Side-chain replacements in an antibody Fv directed at SecB

The starting design was an antibody Fv modelled against SecB, a preprotein translocase subunit from Pasteurellaceae.

Target sequence: MSKLHPIQLEEILVEELELKIRDIKKAREEDITSEFSLKTGHSNYNSESKVLYVGVIGEINADSDNAPVYLKVKLHGVFSVGENFPSEFVNDWAEKNAPLILVPFVRENIYSLASRAKVNTIVPLFTLPSIRKV

Starting design: VH: EVQLQQSGPELVKPGASVKISCKASGYDFTKHSFNWVKQSHGKSLEWIGNIFHGSGRASYNQKFKGKATLTVDKSSTTAYMELRSLTSEDSAVYYCTRATHWYYYFDYWGQGTTLTVSS VL: DIVMTQSHKFMSTSVGDRVSITCKASQDIFSFLAWYQQKPGQSPKLLIYSASTRHTGVPDRFTGSGSGTDFTFTISSVQAEDLAVYYCQQYFSEPLTFGGGTKLEIK

The predicted pose of the binder on its target:
Amino acid sequence: MSKLHPIQLEEILVEELELKIRDIKKAREEDITSEFSLKTGHSNYNSESKVLYVGVIGEINADSDNAPVYLKVKLHGVFSVGENFPSEFVNDWAEKNAPLILVPFVRENIYSLASRAKVNTIVPLFTLPSIRKV
Amino acid sequence: EVQLQQSGPELVKPGASVKISCKASGYDFTKHSFNWVKQSHGKSLEWIGNIFHGSGRASYNQKFKGKATLTVDKSSTTAYMELRSLTSEDSAVYYCTRATHWYYYFDYWGQGTTLTVSS
Amino acid sequence: DIVMTQSHKFMSTSVGDRVSITCKASQDIFSFLAWYQQKPGQSPKLLIYSASTRHTGVPDRFTGSGSGTDFTFTISSVQAEDLAVYYCQQYFSEPLTFGGGTKLEIK
């Protein structure tokens, strides 16, 4: 029998989706380079409530006003914290692990938006040091 | 029909304790929490804490720890808030409110209980 | 604690006018924001949750917008019965906190 993690993702809500195409010819070039950035925030966990909110903002070309394409995905997850998970570690887990659990949903939304406009954009794999706090 | 019926107004002396009740009906209590909110005269709203019907587990605004104690009677679906060591600063209207299990916005409010602490 | 700031304590308007009330959070709260109406002598009523979602039975003239730190509540065509104090509230993090309220006065 598989053992479930004591922290579970109960709900995801997409808050904002944005696609801007500033130069369609350049946006569709096969050698286009895009910069991905991720910002995250989380609620202050209270061990009595057993609920943790984690929000993420994924952006393509956030720091480039002249980039041929810009994408933004803003979403949050609602996490339940099981009684077996030590409460003193929840905020660290929220900061380091929860964003990585939410990134696949950010990646899928970016892919979906880019595909609708026939734009070539792939979210790279990255480590936690590349994640910025909001 | 969702209802949150609070106990009536209280006039008490400084140093006393008071227990305010909130009887709930008309909804699935296992999917919601009881919350308490203080409204000082003509002023802001302050969240005091919440309590879950099933577990009886309470969470408190740090500002109200030691002042307020939240309990629930599962058989009567009634939440209670006890306020102790009362001072004039505790004079306010106190609301019982409902939030869902996952989201803490307050979709239903009791009628309020006016507490007056007077010498 | 997350501080919720409503910059105007009072606003005067006339029936039929468009009015907007602002609310600013001291940190990013994503869309975890609610708006309440409290008419004189009554309990608060939920109008808006998730920054922009109207609660059941709330008239279309009431709208909410914003995300992150800056939020706006708008009444598109003010009615006489809209005389109330309006509060924002964040529910991103405990302790739950309210704005100071904005009293809408109707001339």

Every structure and outcome here was computed, and none has been tested in the lab. Numbering runs sequentially along each chain and follows no antibody scheme. Binder residues carry VH or VL, and residues without a prefix belong to SecB.

The Fv sat across several SecB strands and their neighboring loops. In CDR-L1, VL F30 lay against E15, G55, V56, K74 and V134, flanked by a salt bridge from VL D28 to K74 and hydrogen bonds from VL S31 to E15. CDR-L3 followed the stretch from H42 to N46. In CDR-H3, VH W102 and VH Y103 covered the area around E10, E11 and V78, while VH R57 in CDR-H2 paired with E83. Each variant below was compared with its parent, the best design at that point.

1. VH Y103V was evaluated for its effect on binding, and the predicted call was strongly unfavorable. The tyrosine had hydrogen-bonded to E11 and rested against E11 and V78. The variant could not be placed reliably on SecB, so any explanation is an inference, but valine has neither the reach nor the hydroxyl to do the same job.

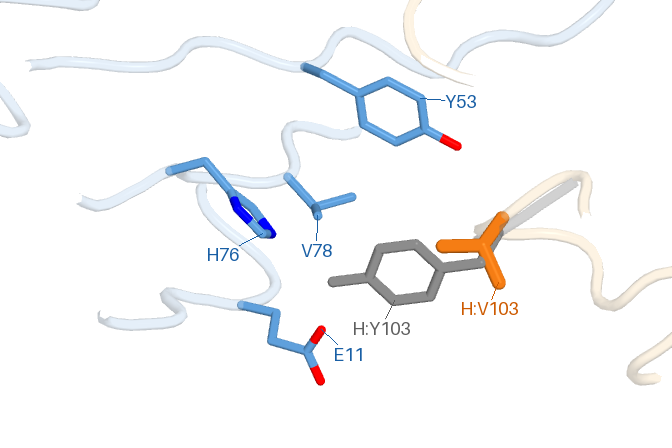
VH Y103V overlaid on the parent's pose near E11, Y53, H76 and V78, with the old side chain in gray, the new one in orange and target residues in blue. Throughout, dashed lines are the polar contacts of just the one model drawn; some don't hold up in repeat predictions, and the text doesn't count them.

2. Introducing VL F30L with VL S93Y gave a steep decline in predicted binding. VL F30 had covered the patch around G55 and V56, and VL S93 had touched S43 and hydrogen-bonded to the N44 backbone. No dependable complex emerged. Leucine may have covered the patch poorly, or tyrosine may have crowded the loop, and the pairing left both possibilities open.

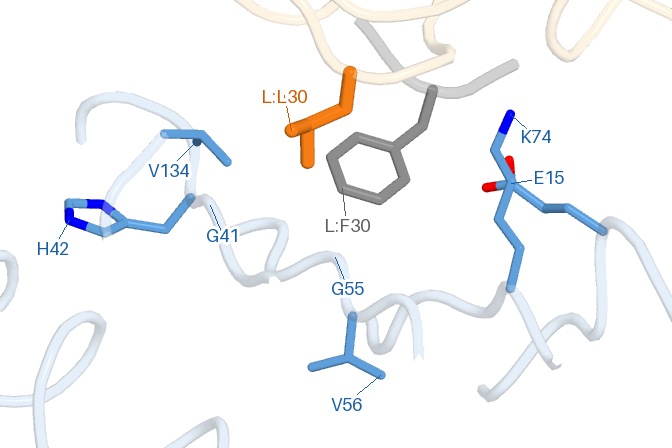
VL F30L with target residues E15, G55, V56, K74 and V134.

3. Predicted binding after VH S59R and VL E94I was much weaker. Both original residues had hydrogen-bonded to N46, one from each chain. Isoleucine cannot form a side-chain hydrogen bond and arginine is far longer than serine, so the pair plausibly disrupted this polar arrangement. The variant's position was too uncertain to confirm that.

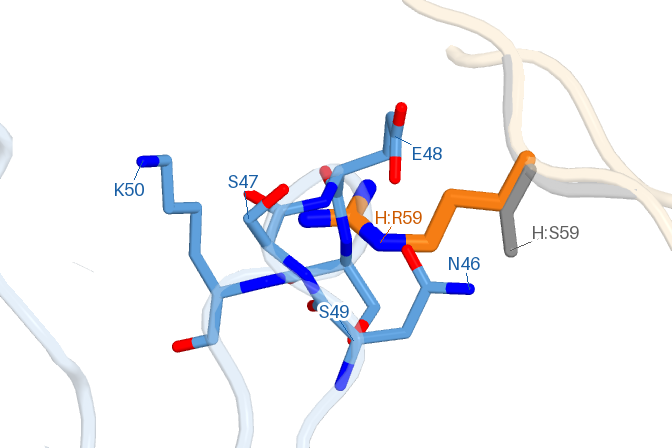
VH S59R overlaid on the parent's pose, beside target residues N46 through K50.

4. VH Y103G and VL F30M were evaluated together, and the computed verdict was heavily unfavorable. Glycine removed the side chain that had met E11 and V78, while methionine put a flexible chain where a ring had lain over G55 and V56. Losing two aromatic contacts at once may explain why no convincing binding mode appeared.

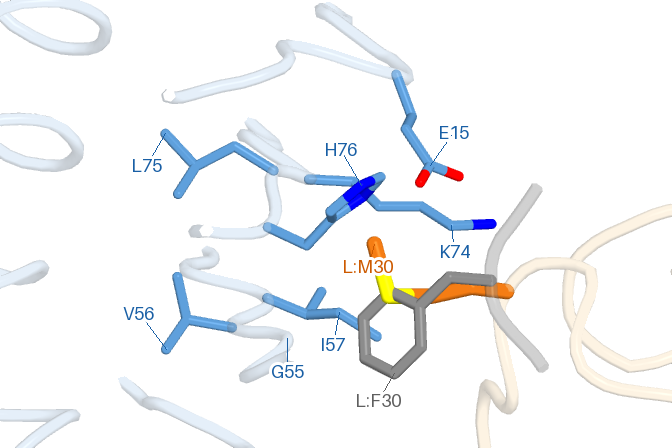
VL F30M among target residues E15, G55, V56, I57, K74 and H76.

5. Putting in VL F92L and VL S93N produced a large drop in expected binding. In the parent, VL F92 had leaned on H42, S43 and Y53, with VL S93 holding the N44 backbone next door. The variant had no trustworthy placement. A close fit between CDR-L3 and this stretch probably suffered, although neither replacement could be blamed individually.

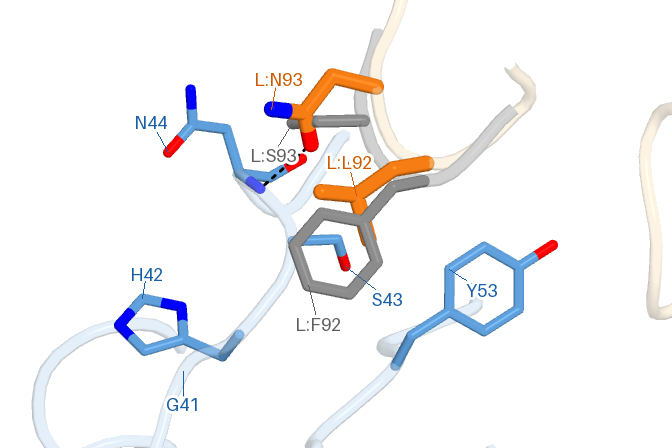
VL F92L and VL S93N beside target residues G41 through N44 and Y53.

6. Modelled binding after VL F30W was stronger, and this variant became the parent. Tryptophan kept the phenylalanine's partners and added G41, I57 and H76, although VL S67 lost its hydrogen bond to K74. Glycines such as G41 and G55 leave room on a strand surface, and the broad indole probably filled that room better. With no other replacement present, the gain belonged to this one.

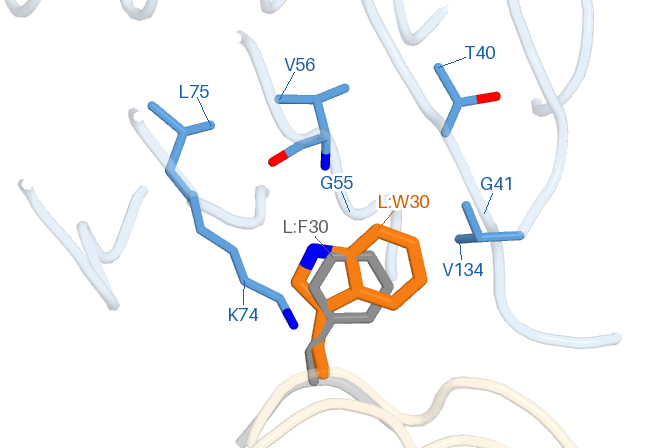
VL F30W with target residues T40, G41, G55, V56, K74 and V134.

7. VL S31D was assessed alone, and the prediction was sharply unfavorable. Serine had nestled against E15, hydrogen-bonding through both backbone and side chain. Aspartate took away the hydroxyl donor and brought a negative charge to a position facing glutamate. Repulsion was the likely cause, though there was no reliable complex to inspect.

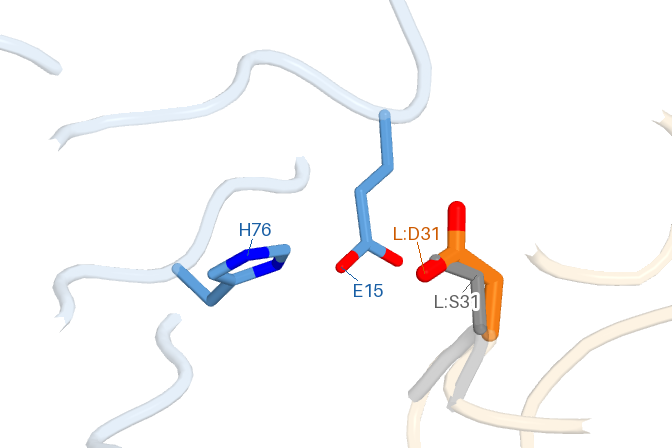
VL S31D overlaid on the parent's pose, next to target residues E15 and H76.

8. Introducing VH W102L with VH Y104F brought an improvement in predicted binding, and both were carried forward. Leucine kept the tryptophan's E10 contact and backbone hydrogen bond to Y53, but gave up V51 and S80. Phenylalanine settled against S49, V51 and Y53, which the tyrosine had only grazed. Trimming bulk and a hydroxyl may have let CDR-H3 sit more snugly, but the separate contributions were unknown.

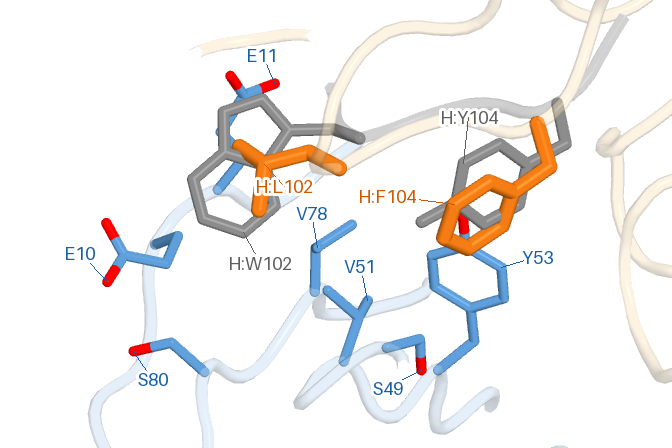
VH W102L and VH Y104F with target residues E10, S49, V51, Y53, V78 and S80.

9. Expected binding after VH Y103G and VL W30M was far weaker. In this parent, VL W30 had spanned the patch from G41 to H76 and hydrogen-bonded to the L75 backbone, while VH Y103 had held E11 and V78. As in variant 4, no credible placement was found, suggesting that the revised CDR-H3 could not make up for losing both aromatics.

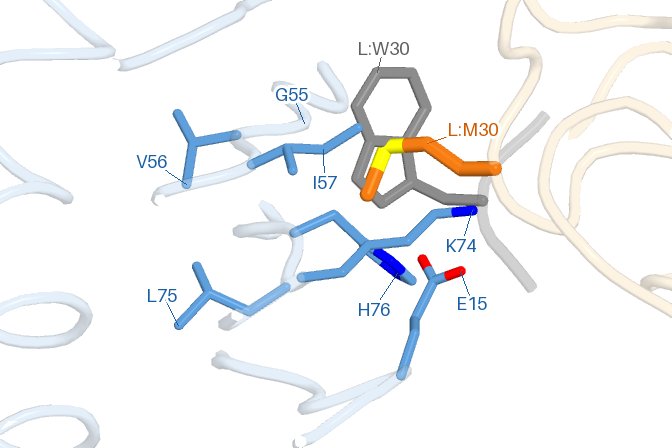
VL W30M among target residues E15, G55, V56, I57, L75 and H76.

10. VH Y103P with VL W30M was evaluated, and the predicted call was strongly unfavorable. The same two aromatic side chains were removed, and the binding mode was again unresolved. Proline cannot reproduce the tyrosine's hydrogen bond to E11 and may also have bent the loop, though its effect could not be separated from the methionine's.

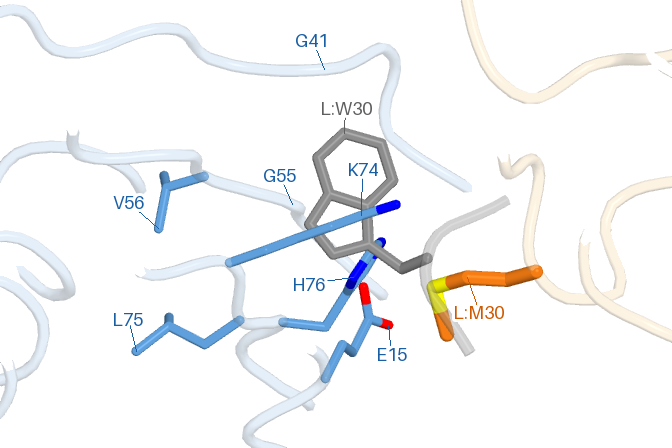
VL W30M with target residues E15, G41, G55, K74, L75 and H76.

11. Combining VH S59F with VL W30R gave a large decline in computed binding. Arginine formed a salt bridge with E15 and retained G55, K74 and the L75 hydrogen bond, but lost G41, V56, I57 and H76. Phenylalanine pressed against E48 and K50, where serine had only brushed E48. Nearby, VH R57 lost its E48 salt bridge as VH K65 gained one, and VH F52 shifted from S49 to K50. The new contacts apparently did not repay the lost packing and rearrangement.

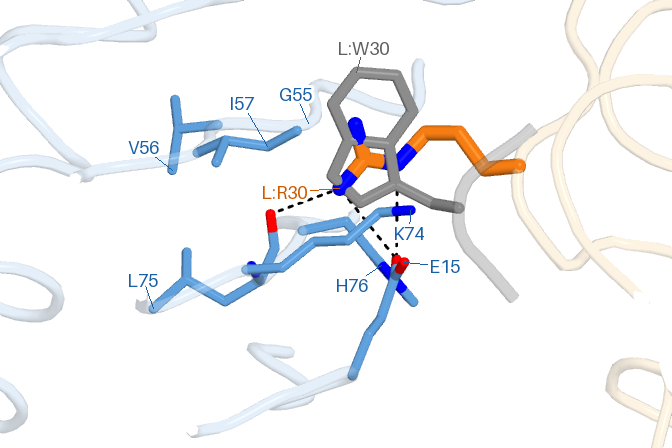
VL W30R with target residues E15, G55, V56, K74, L75 and H76.

12. Predicted binding after VH H101K and VL D28E was stronger, making this the new parent. Glutamate preserved the K74 salt bridge and also touched V134, presumably thanks to its extra methylene. Lysine, like the histidine before it, hardly met SecB. Meanwhile, VH Y103 lost its packing against E11, and VH F104 its packing against S49. These small shifts did not clearly explain the gain.

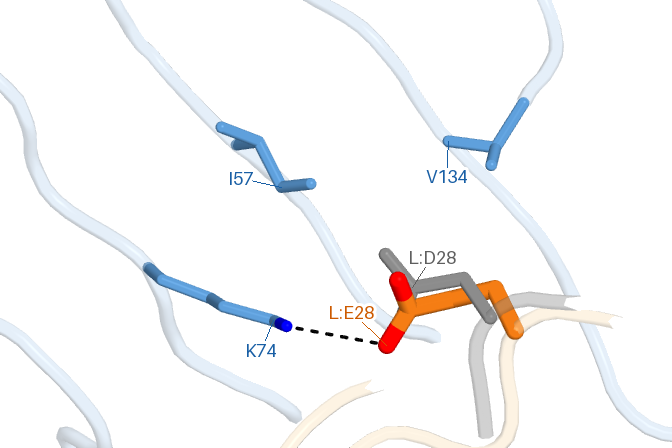
VL D28E beside target residues I57, K74 and V134.

13. VH F52W and VL W30A were assessed together, and the modelled effect was unfavorable. Alanine reached only H76, and the new VH tryptophan found no stable partner where phenylalanine had touched S49. Hydrogen bonds from VL S31 to E15, and from VL S67 to E15 and K74, were also lost. Uncovering the glycine patch was a plausible cost. Still, the decline was milder than for the pairs with leucine, methionine or arginine at VL 30, so size there did not explain everything.

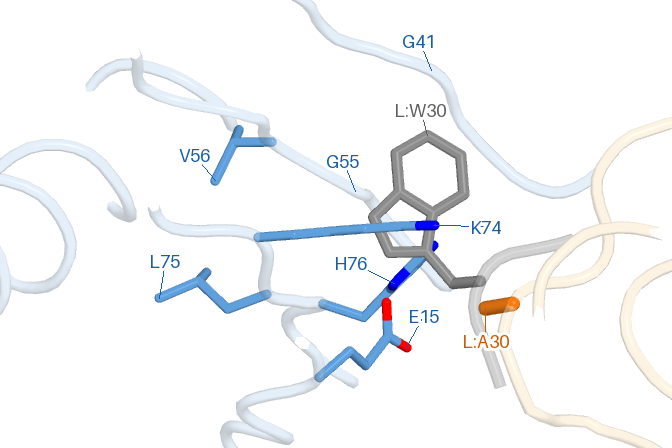
VL W30A with target residues E15, G41, G55, V56, K74 and H76.

14. Introducing VL F32L led to a decline in predicted binding, so the parent stayed. Leucine kept the contacts with Y53 and H76 but no longer reached V78. VH F104 regained S49, evidently without compensating. A flat ring probably suited these aromatic neighbors better than a branched aliphatic chain.

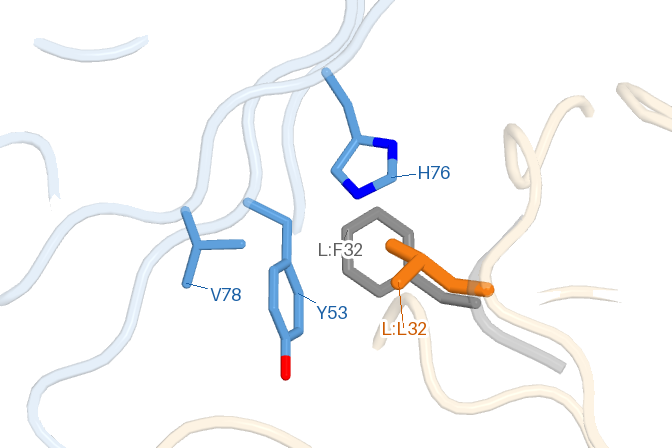
VL F32L with target residues Y53, H76 and V78.

The best design overall was variant 12, which carried VH H101K, VH W102L, VH Y104F, VL D28E and VL F30W. It was predicted to bind far better than the starting Fv, with a confidently modelled interface.

Final design: VH: EVQLQQSGPELVKPGASVKISCKASGYDFTKHSFNWVKQSHGKSLEWIGNIFHGSGRASYNQKFKGKATLTVDKSSTTAYMELRSLTSEDSAVYYCTRATKLYFYFDYWGQGTTLTVSS VL: DIVMTQSHKFMSTSVGDRVSITCKASQEIWSFLAWYQQKPGQSPKLLIYSASTRHTGVPDRFTGSGSGTDFTFTISSVQAEDLAVYYCQQYFSEPLTFGGGTKLEIK

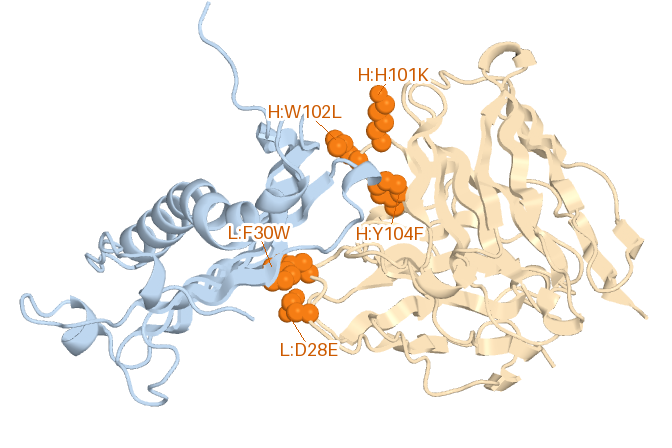
The whole final complex, with SecB in pale blue, the Fv in pale orange and side chains that differ from the start as orange spheres.

For this SecB surface, the predictions most clearly favored three CDR-L1 side chains: tryptophan at VL 30 over G41 and G55, phenylalanine at VL 32 across Y53, H76 and V78, and a small hydrogen-bond donor at VL 31 facing E15. They also favored tyrosine at VH 103, reaching E11 and V78. Leucine at VH 102 with phenylalanine at VH 104 was favored as a pair, as was glutamate at VL 28, facing K74, with lysine at VH 101.

The predictions argued against an acid at VL 31, leucine at VL 32 and a short side chain at VH 103. On the less direct evidence of paired replacements, they also discouraged nonaromatic residues at VL 30, bulky ones at VH 59, and disturbing VL F92, VL S93 and VL E94 along the H42 to N46 stretch.